# Shaping an antibody Fv against a Sphingomonas IclR-type helix-turn-helix protein

An arginine projects from a helix of the target, an HTH iclR-type domain-containing protein from Sphingomonas, and meets an aspartate from each chain of the starting antibody Fv. Nothing described here has been made or tested, so structures and binding effects alike are predictions.

Target sequence: MLPKELFAEPGWDLLLELFVADSNGHRLTARDVSDRANIPPTVLSRWLIHLTEIGFIVGDGDGNLDDLLTLSGKALDSIESVMSKANDLREAVS

Starting design: VH: EVQLQQSGADLVKPGASVKLSCTASGFTFSHYIMHWVKQRPEQGLEWIGRIVPAVGTAKYDPKFQGKATITTDTSSNTAYLQLSSLTSEDTAVYYCASDILEENELSIYWGQGTSVTVSS VL: DIQMTQSPASLSASVGETVTITCRASGNIDDLLAWYQQKQGKSPQLLVYSASNLADGVPSRFSGSGSGTQYSLKINSLQPEDFGSYYCQHDGINGITFGGGTKLEIK

The two are predicted to dock like this:
Amino acid sequence: MLPKELFAEPGWDLLLELFVADSNGHRLTARDVSDRANIPPTVLSRWLIHLTEIGFIVGDGDGNLDDLLTLSGKALDSIESVMSKANDLREAVS
Amino acid sequence: EVQLQQSGADLVKPGASVKLSCTASGFTFSHYIMHWVKQRPEQGLEWIGRIVPAVGTAKYDPKFQGKATITTDTSSNTAYLQLSSLTSEDTAVYYCASDILEENELSIYWGQGTSVTVSS
Amino acid sequence: DIQMTQSPASLSASVGETVTITCRASGNIDDLLAWYQQKQGKSPQLLVYSASNLADGVPSRFSGSGSGTQYSLKINSLQPEDFGSYYCQHDGINGITFGGGTKLEIK
Repeated sequence: MLPKELFAEPGWDLLLELFVADSNGHRLTARDVSDRANIPPTVLSRWLIHLTEIGFIVGDGDGNLDDLLTLSGKALDSIESVMSKANDLREAVS
Repeated sequence: EVQLQQSGADLVKPGASVKLSCTASGFTFSHYIMHWVKQRPEQGLEWIGRIVPAVGTAKYDPKFQGKATITTDTSSNTAYLQLSSLTSEDTAVYYCASDILEENELSIYWGQGTSVTVSS
Repeated sequence: DIQMTQSPASLSASVGETVTITCRASGNIDDLLAWYQQKQGKSPQLLVYSASNLADGVPSRFSGSGSGTQYSLKINSLQPEDFGSYYCQHDGINGITFGGGTKLEIK
């Protein structure tokens, strides 16, 4: 479901920041993500290009750092599935 | 080691088309963005467009709409630039460059360039 | 949509001097700016990304600065290998724009 490479920084950090914000009813700009995840703007820009093309981020705006970022339903479902499986493994071990 | 190997120089006639290739090797990443850049003799750099090979969707600078077509063959890790209806303005060196999305730092590699000469 | 104005177009300097090249964007580009060096007959090489981050292997005599619409590349204590062409680049999500370039020549 999630591409294997998305578990490497900074793609995963970006997705997690957006997921947590969405879970709290908030939306973040690309600038907010860059600051929170400590991702250089150019590195973030490259990941946003890729994530938009594979359908994980619904693009809006002119591609600047003040654009609000929106996770797609596909992304939300995939992230929730990964988080659920990780939590199940922790509980089974403990 | 990551390498981008471009096809050899071309001498072509006005009105023809040419298809340049750029083959990536030396990395195991499934995520990268491939760009094409034009440089006329004694001139600056011009971005032509990019392609995300995982999806196959290309995006172009408006100046190159209708002139350039960017495609990929994922089985050979090769990107292509096709230029149509060639004129003397298309005489240039063409570079491919790749952003590789794996690390927390920017990873960008350039090909050696392909010279295209359009002569009558 | 973003246009990049790079100055000067050419610059003569001696080894050991300090030079500054500037780049102005037609609108705010939020530090999505890179600097490239190109030696004659060679591919461009990245010097700086995100306005101020030095790429791996780039000597510390190079530095990038600026924000918003105004950016600079500074080269302290020029070395013989620093002569060549320099380009700024806005590397936005919707497209890439290069500046017109600066040819740095030995005086």

Numbering is sequential along each chain. Binder residues are marked VH or VL, and unmarked residues belong to the target. The arginine is Arg46, and its salt-bridge partners are VH Asp99 and VL Asp91. Each mutant is built on and compared with the best design so far, called the template.

## VH Ala54Ser + VH Leu101Phe + VL Asp30Met

Once these substitutions are introduced, the Fv is predicted to become a tighter binder. In CDR-L1, VL Asp30 forms a salt bridge with Arg31 and a hydrogen bond to the Leu65 backbone, but lies near the negatively charged Asp66. Methionine trades those bonds for packing against Arg31, Asn64, Leu65 and Asp66, plausibly relieving repulsion.

In CDR-H3, VH Phe101 lays a broader, aromatic surface against leucine's partners, Arg46, Trp47 and His50. VH Ser54, like alanine, only grazes His50, while the VH Glu103 backbone gains a hydrogen bond to Glu9. The contributions cannot be separated, and all three substitutions enter the template.

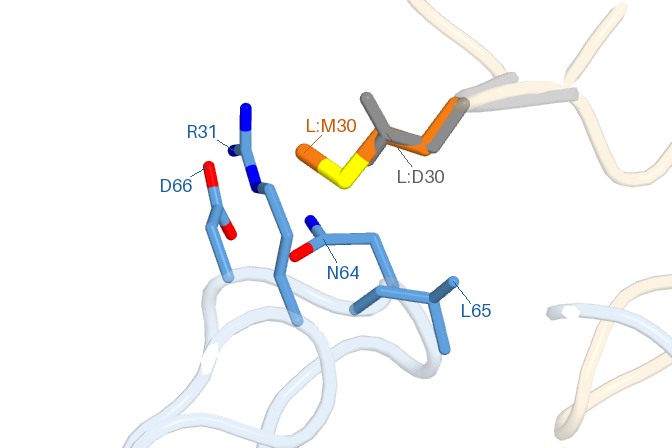
VL Asp30Met beside Arg31, Asn64, Leu65 and Asp66, with the old side chain gray, the new one orange and target residues blue. Throughout, dashed lines are the polar contacts of just the one model drawn; a bond that most other predictions lack is treated as absent in the text.

## VL Tyr49Ile + VL Ile93Val

Here predicted binding is essentially unaffected. Framework residue VL Tyr49 only brushes Pro40 and Thr42, so isoleucine has little to lose. In CDR-L3, the shorter VL Val93 gives up Ser45 but still meets Leu48, Ile49 and Gly63. Some VH packing on His50 also disappears. The template is unchanged.

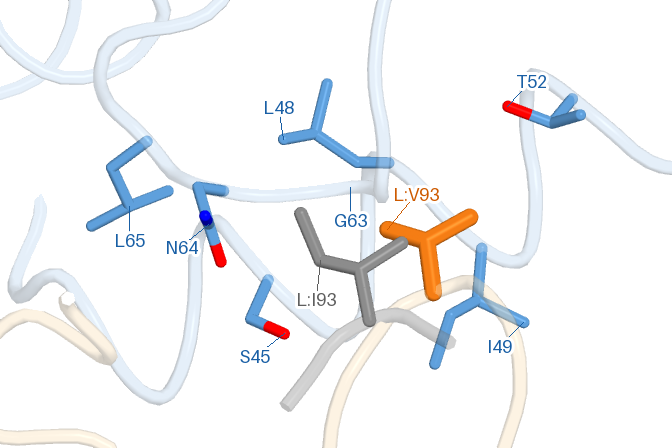
VL Ile93Val among Ser45, Leu48, Ile49 and Gly63.

## VH Ser54Lys + VH Glu102Tyr + VH Leu106His

This mutant is expected to lose affinity. VH Leu106 rests against Thr42, whereas histidine hydrogen-bonds to Thr42 and Arg46. VH Tyr102 removes a negative charge near Glu9, but neither it nor VH Lys54 finds a lasting partner. Meanwhile, VH His31 and VH Phe101 stop packing against His50, and VH Asn104 loses its bond to the Asn38 backbone. Those losses may outweigh the new bonds, and the template stays.

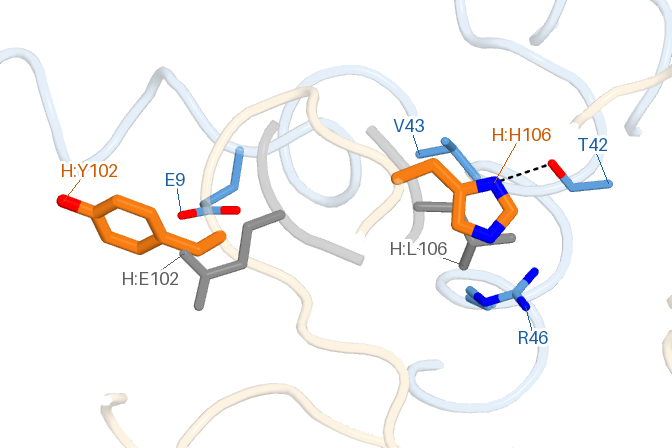
VH Leu106His and VH Glu102Tyr with Glu9, Thr42, Val43 and Arg46.

## VH Asn104Tyr + VL Ile93Leu

When introduced into the template, this pair improves predicted binding. VH Asn104 bonds to the Asn38 backbone and lies against Ile39 and Pro40. Tyrosine keeps Ile39 and reaches a helix near the target's N-terminus, covering Glu9 and Pro10 and hydrogen-bonding to Asp13. VL Leu93 keeps isoleucine's partners. The tyrosine's reach is therefore the likelier explanation, although it is not tested alone. Both are carried forward.

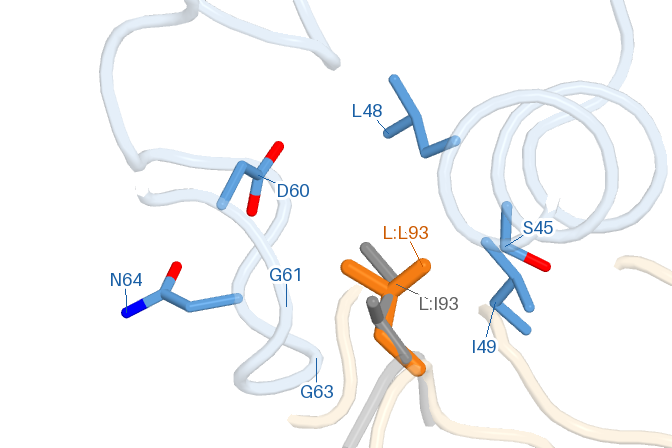
VL Ile93Leu beside Ser45, Leu48, Ile49 and Gly63.

## VL Met30Thr + VL Ser50Ile

The predicted consequence is strengthened binding. Small, neutral VL Thr30 leaves Arg31, sits against Asn64, Leu65 and Asp66, and restores the Leu65 backbone bond without aspartate's charge. In CDR-L2, VL Ile50 replaces serine's hydrogen bonds to Thr42 with packing across Pro41 and Thr42, both of which offer nonpolar surface.

Nearby, VL Leu32 shifts from Pro41 to Asn64, and the VL Asn28 backbone gains a bond to Asn64. Either substitution could be responsible, and both join the template.

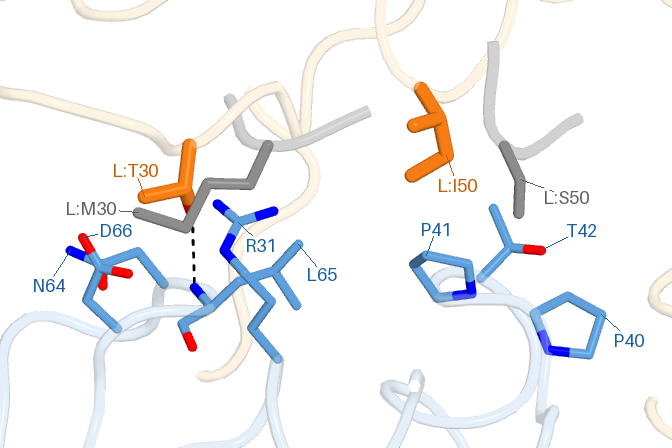
VL Met30Thr and VL Ser50Ile with Arg31, Pro41, Thr42, Asn64, Leu65 and Asp66.

## VH Ile33Arg + VH Ser54Asp

This mutant is predicted to bind far less tightly than the template and is discarded. It yields no reliable bound structure, so any explanation rests on the old contacts. In CDR-H1, VH Ile33 lies against Arg46 and Ile49, where arginine would probably crowd the site and repel Arg46. VH Asp54 may also bring a like charge near Glu5.

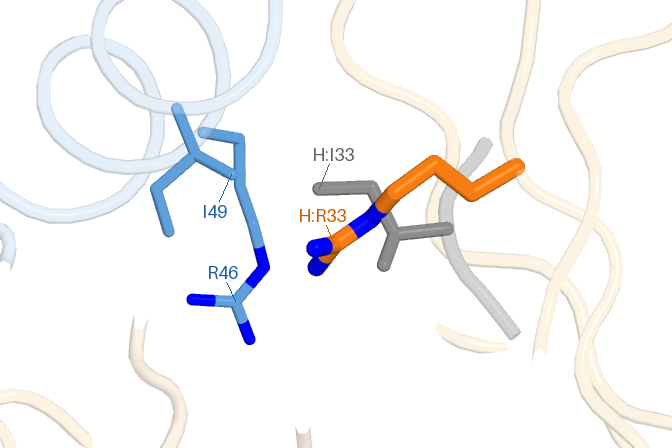
VH Ile33Arg with Arg46 and Ile49.

## VH His31Asn + VH Val52Tyr + VH Ile108Leu

With these substitutions, the modelled Fv becomes a much weaker binder, and its placement is uncertain. In the template, VH His31 contacts Glu5 and Trp47, VH Ile108 skims Arg46, and VH Val52 in CDR-H2 fits against His50 and Glu53. Tyrosine may be too bulky for that valine's space. None is retained.

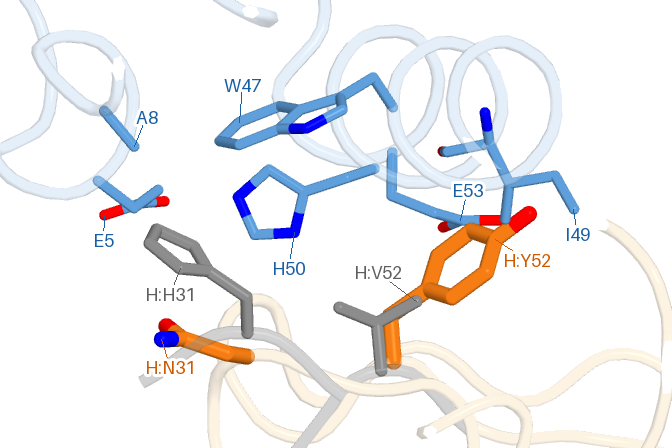
VH Val52Tyr and VH His31Asn, laid onto the template's pose, near Glu5, Trp47, His50 and Glu53.

## VH His31Asn + VH Ile108Thr

Here computed binding is about the same, and the template stands. VH Asn31 keeps Trp47 but loses histidine's packing and hydrogen bond with Glu5, while VH Thr108 drops a marginal contact with Arg46. Tolerance of this asparagine adds to the suspicion that VH Val52Tyr harms the preceding mutant.

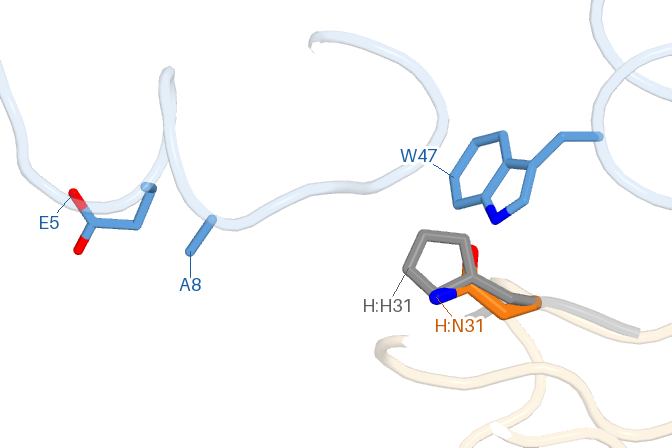
VH His31Asn near Glu5, Ala8 and Trp47.

## VH His31Asn + VH Phe101Tyr + VL Asn53Ser

This mutant is expected to keep the template's affinity. VH Tyr101 retains packing against Arg46 and Trp47 and hydrogen-bonds to His50. Perhaps offsetting that bond, VH Val52 and VH Thr57 lose their contacts with Glu53, and VH Asn31 leaves Glu5 and Trp47. VL position 53 has no steady partner before or after. Nothing is carried forward.

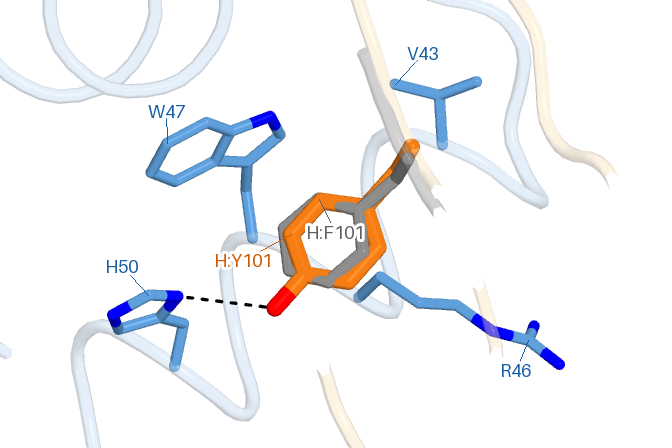
VH Phe101Tyr with Val43, Arg46, Trp47 and His50.

## VH Val55Asn + VH Phe101Tyr + VH Tyr104Phe

Together these substitutions severely impair predicted binding, leaving no trustworthy complex to inspect. VH Phe104 lacks the hydroxyl that bonds to Asp13, and VH Asn55 puts a polar amide where valine lies against Glu53. Either could matter, given that VH Tyr101 is tolerated in the preceding mutant. The template is kept.

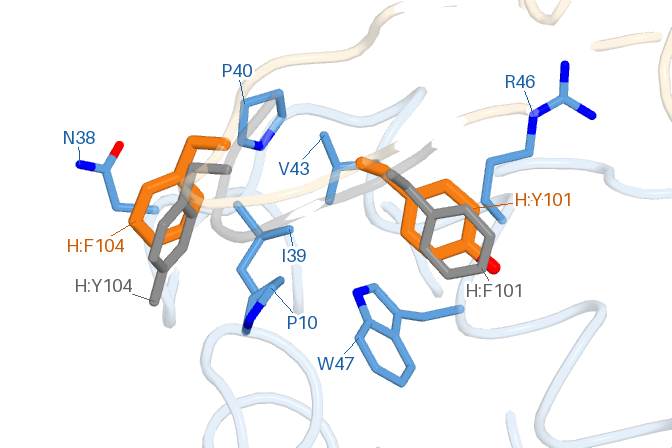
VH Tyr104Phe and VH Phe101Tyr with Pro10, Ile39, Pro40, Arg46 and Trp47.

## VH Phe101Tyr + VH Ile108Thr

The computed consequence is preserved binding. VH Tyr101 keeps all of phenylalanine's partners and adds the His50 bond, while VH Thr108 loses its light touch on Arg46. Packing of VH Val52 on Glu53 and VL Thr30 on Asp66 lapses, possibly cancelling any benefit. Neither substitution is adopted.

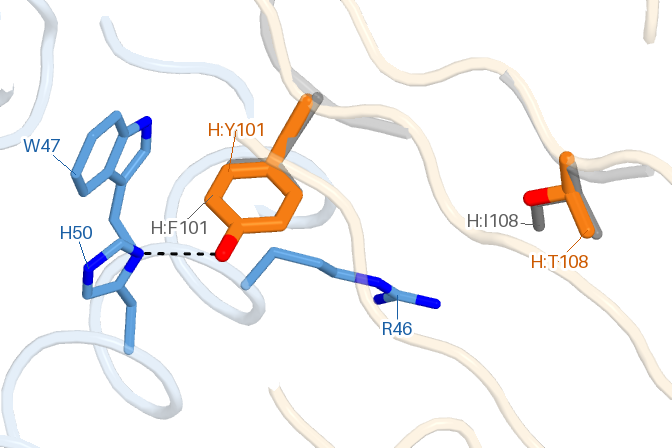
VH Phe101Tyr and VH Ile108Thr with Arg46, Trp47 and His50.

## VH Phe101Tyr + VH Tyr104Leu + VL Leu32Phe

This mutant is predicted to bind less tightly and is set aside. VH Leu104 still covers Pro10, Ile39 and Pro40, but loses Glu9 and the Asp13 bond. VH Tyr101 again bonds to His50 as Glu53 contacts fall away. The larger VL Phe32 adds Pro41, Ser45 and Gly63 without rescuing the mutant. Both replacements of VH Tyr104 thus accompany a decline, suggesting that its hydroxyl matters.

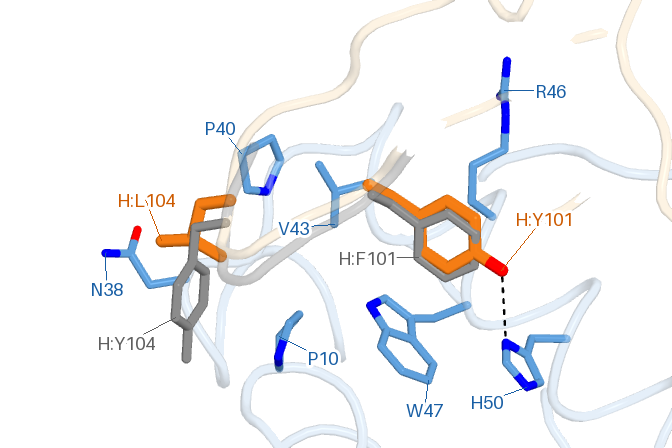
VH Tyr104Leu and VH Phe101Tyr with Pro10, Pro40, Arg46, Trp47 and His50.

## VH Ile33Tyr + VH Phe101Asp + VH Glu103Phe

Once these are introduced, the Fv is predicted to become a far weaker binder, with no dependable bound arrangement. VH Asp101 might seem to complement Arg46, but it removes the ring lying against Trp47 and His50. VH Tyr33 may crowd Arg46 and Ile49, and VH Phe103 adds bulk where glutamate only grazes Pro10 and Val43. The cause is unresolved, and the template remains.

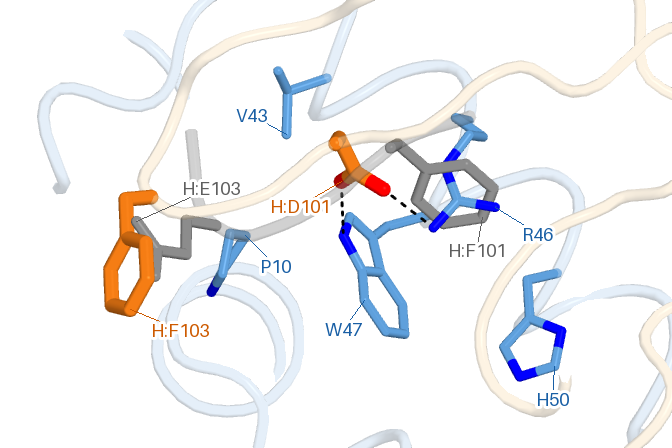
VH Phe101Asp and VH Glu103Phe with Pro10, Val43, Arg46, Trp47 and His50.

## VH His31Asn + VH Phe101Tyr

Here modelled binding is practically unaffected. VH Asn31 gives up Glu5 and Trp47 and merely brushes His50. VH Tyr101 exchanges packing on His50 for a hydrogen bond, while VH Val52 and VH Thr57 release Glu53. The contacts do not fully explain why these losses cost so little. The template is unchanged.

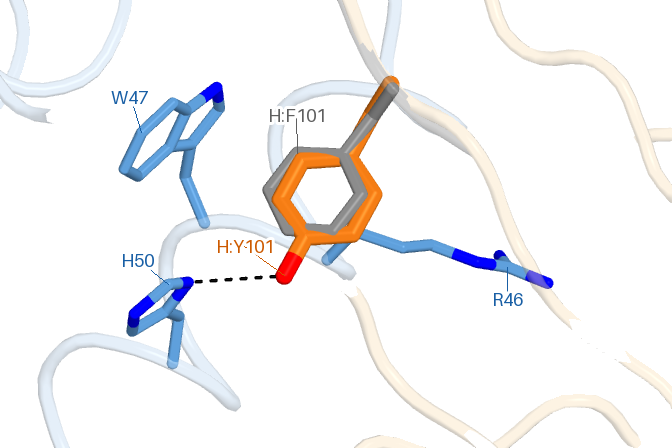
VH Phe101Tyr beside Arg46, Trp47 and His50.

## VH Phe101Tyr + VL Gly95Leu

This mutant is expected to roughly match the template's affinity. In CDR-L3, VL Leu95 makes no lasting target contact, just like glycine, although VL Leu93 picks up Asn64. VH Tyr101 again adds its His50 bond while contacts with Glu53 and Asp66 are lost elsewhere. Neither substitution is kept.

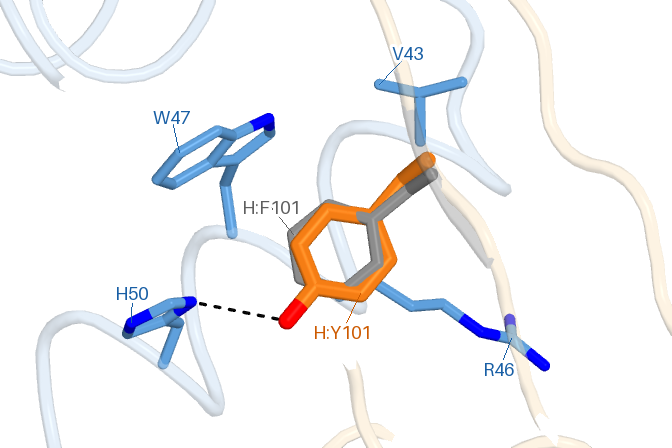
VH Phe101Tyr among Val43, Arg46, Trp47 and His50.

## What this target wants from a binder

The best design carries VH Ala54Ser + VH Leu101Phe + VH Asn104Tyr + VL Asp30Thr + VL Ser50Ile + VL Ile93Leu. It is predicted to bind far better than the start, with a confidently modelled interface.

Final design: VH: EVQLQQSGADLVKPGASVKLSCTASGFTFSHYIMHWVKQRPEQGLEWIGRIVPSVGTAKYDPKFQGKATITTDTSSNTAYLQLSSLTSEDTAVYYCASDIFEEYELSIYWGQGTSVTVSS VL: DIQMTQSPASLSASVGETVTITCRASGNITDLLAWYQQKQGKSPQLLVYIASNLADGVPSRFSGSGSGTQYSLKINSLQPEDFGSYYCQHDGLNGITFGGGTKLEIK

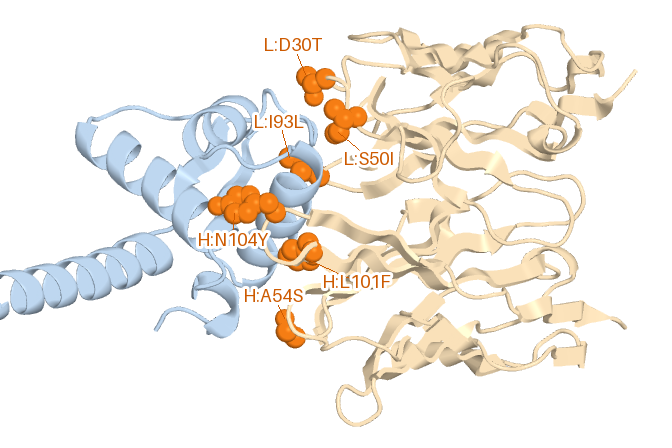
The final complex, with the target pale blue, the binder pale orange and side chains that differ from the start as orange spheres.

The predictions favor holding Arg46 between VH Asp99 and VL Asp91, neither of which is varied here, and surrounding it with nonpolar VH Ile33, VH Leu106 and an aromatic ring at VH 101. Phenylalanine and tyrosine serve about equally there. At VH 104 they favor tyrosine, which both covers Pro10 and Ile39 and bonds to Asp13.

In VL, they favor neutral threonine at 30 against the loop around Leu65, isoleucine at 50 over Pro41 and Thr42, and leucine at 93 beside Leu48 and Gly63. Elsewhere, VH 31 tolerates asparagine and VH 108 threonine.

The combinations to avoid put charge or bulk at VH 33, charge at VH 54 or VH 101, a large ring at VH 52, or polar residues at VH 55 or VH 106, or remove the hydroxyl at VH 104. Because every mutant combines substitutions, each of these preferences remains an inference.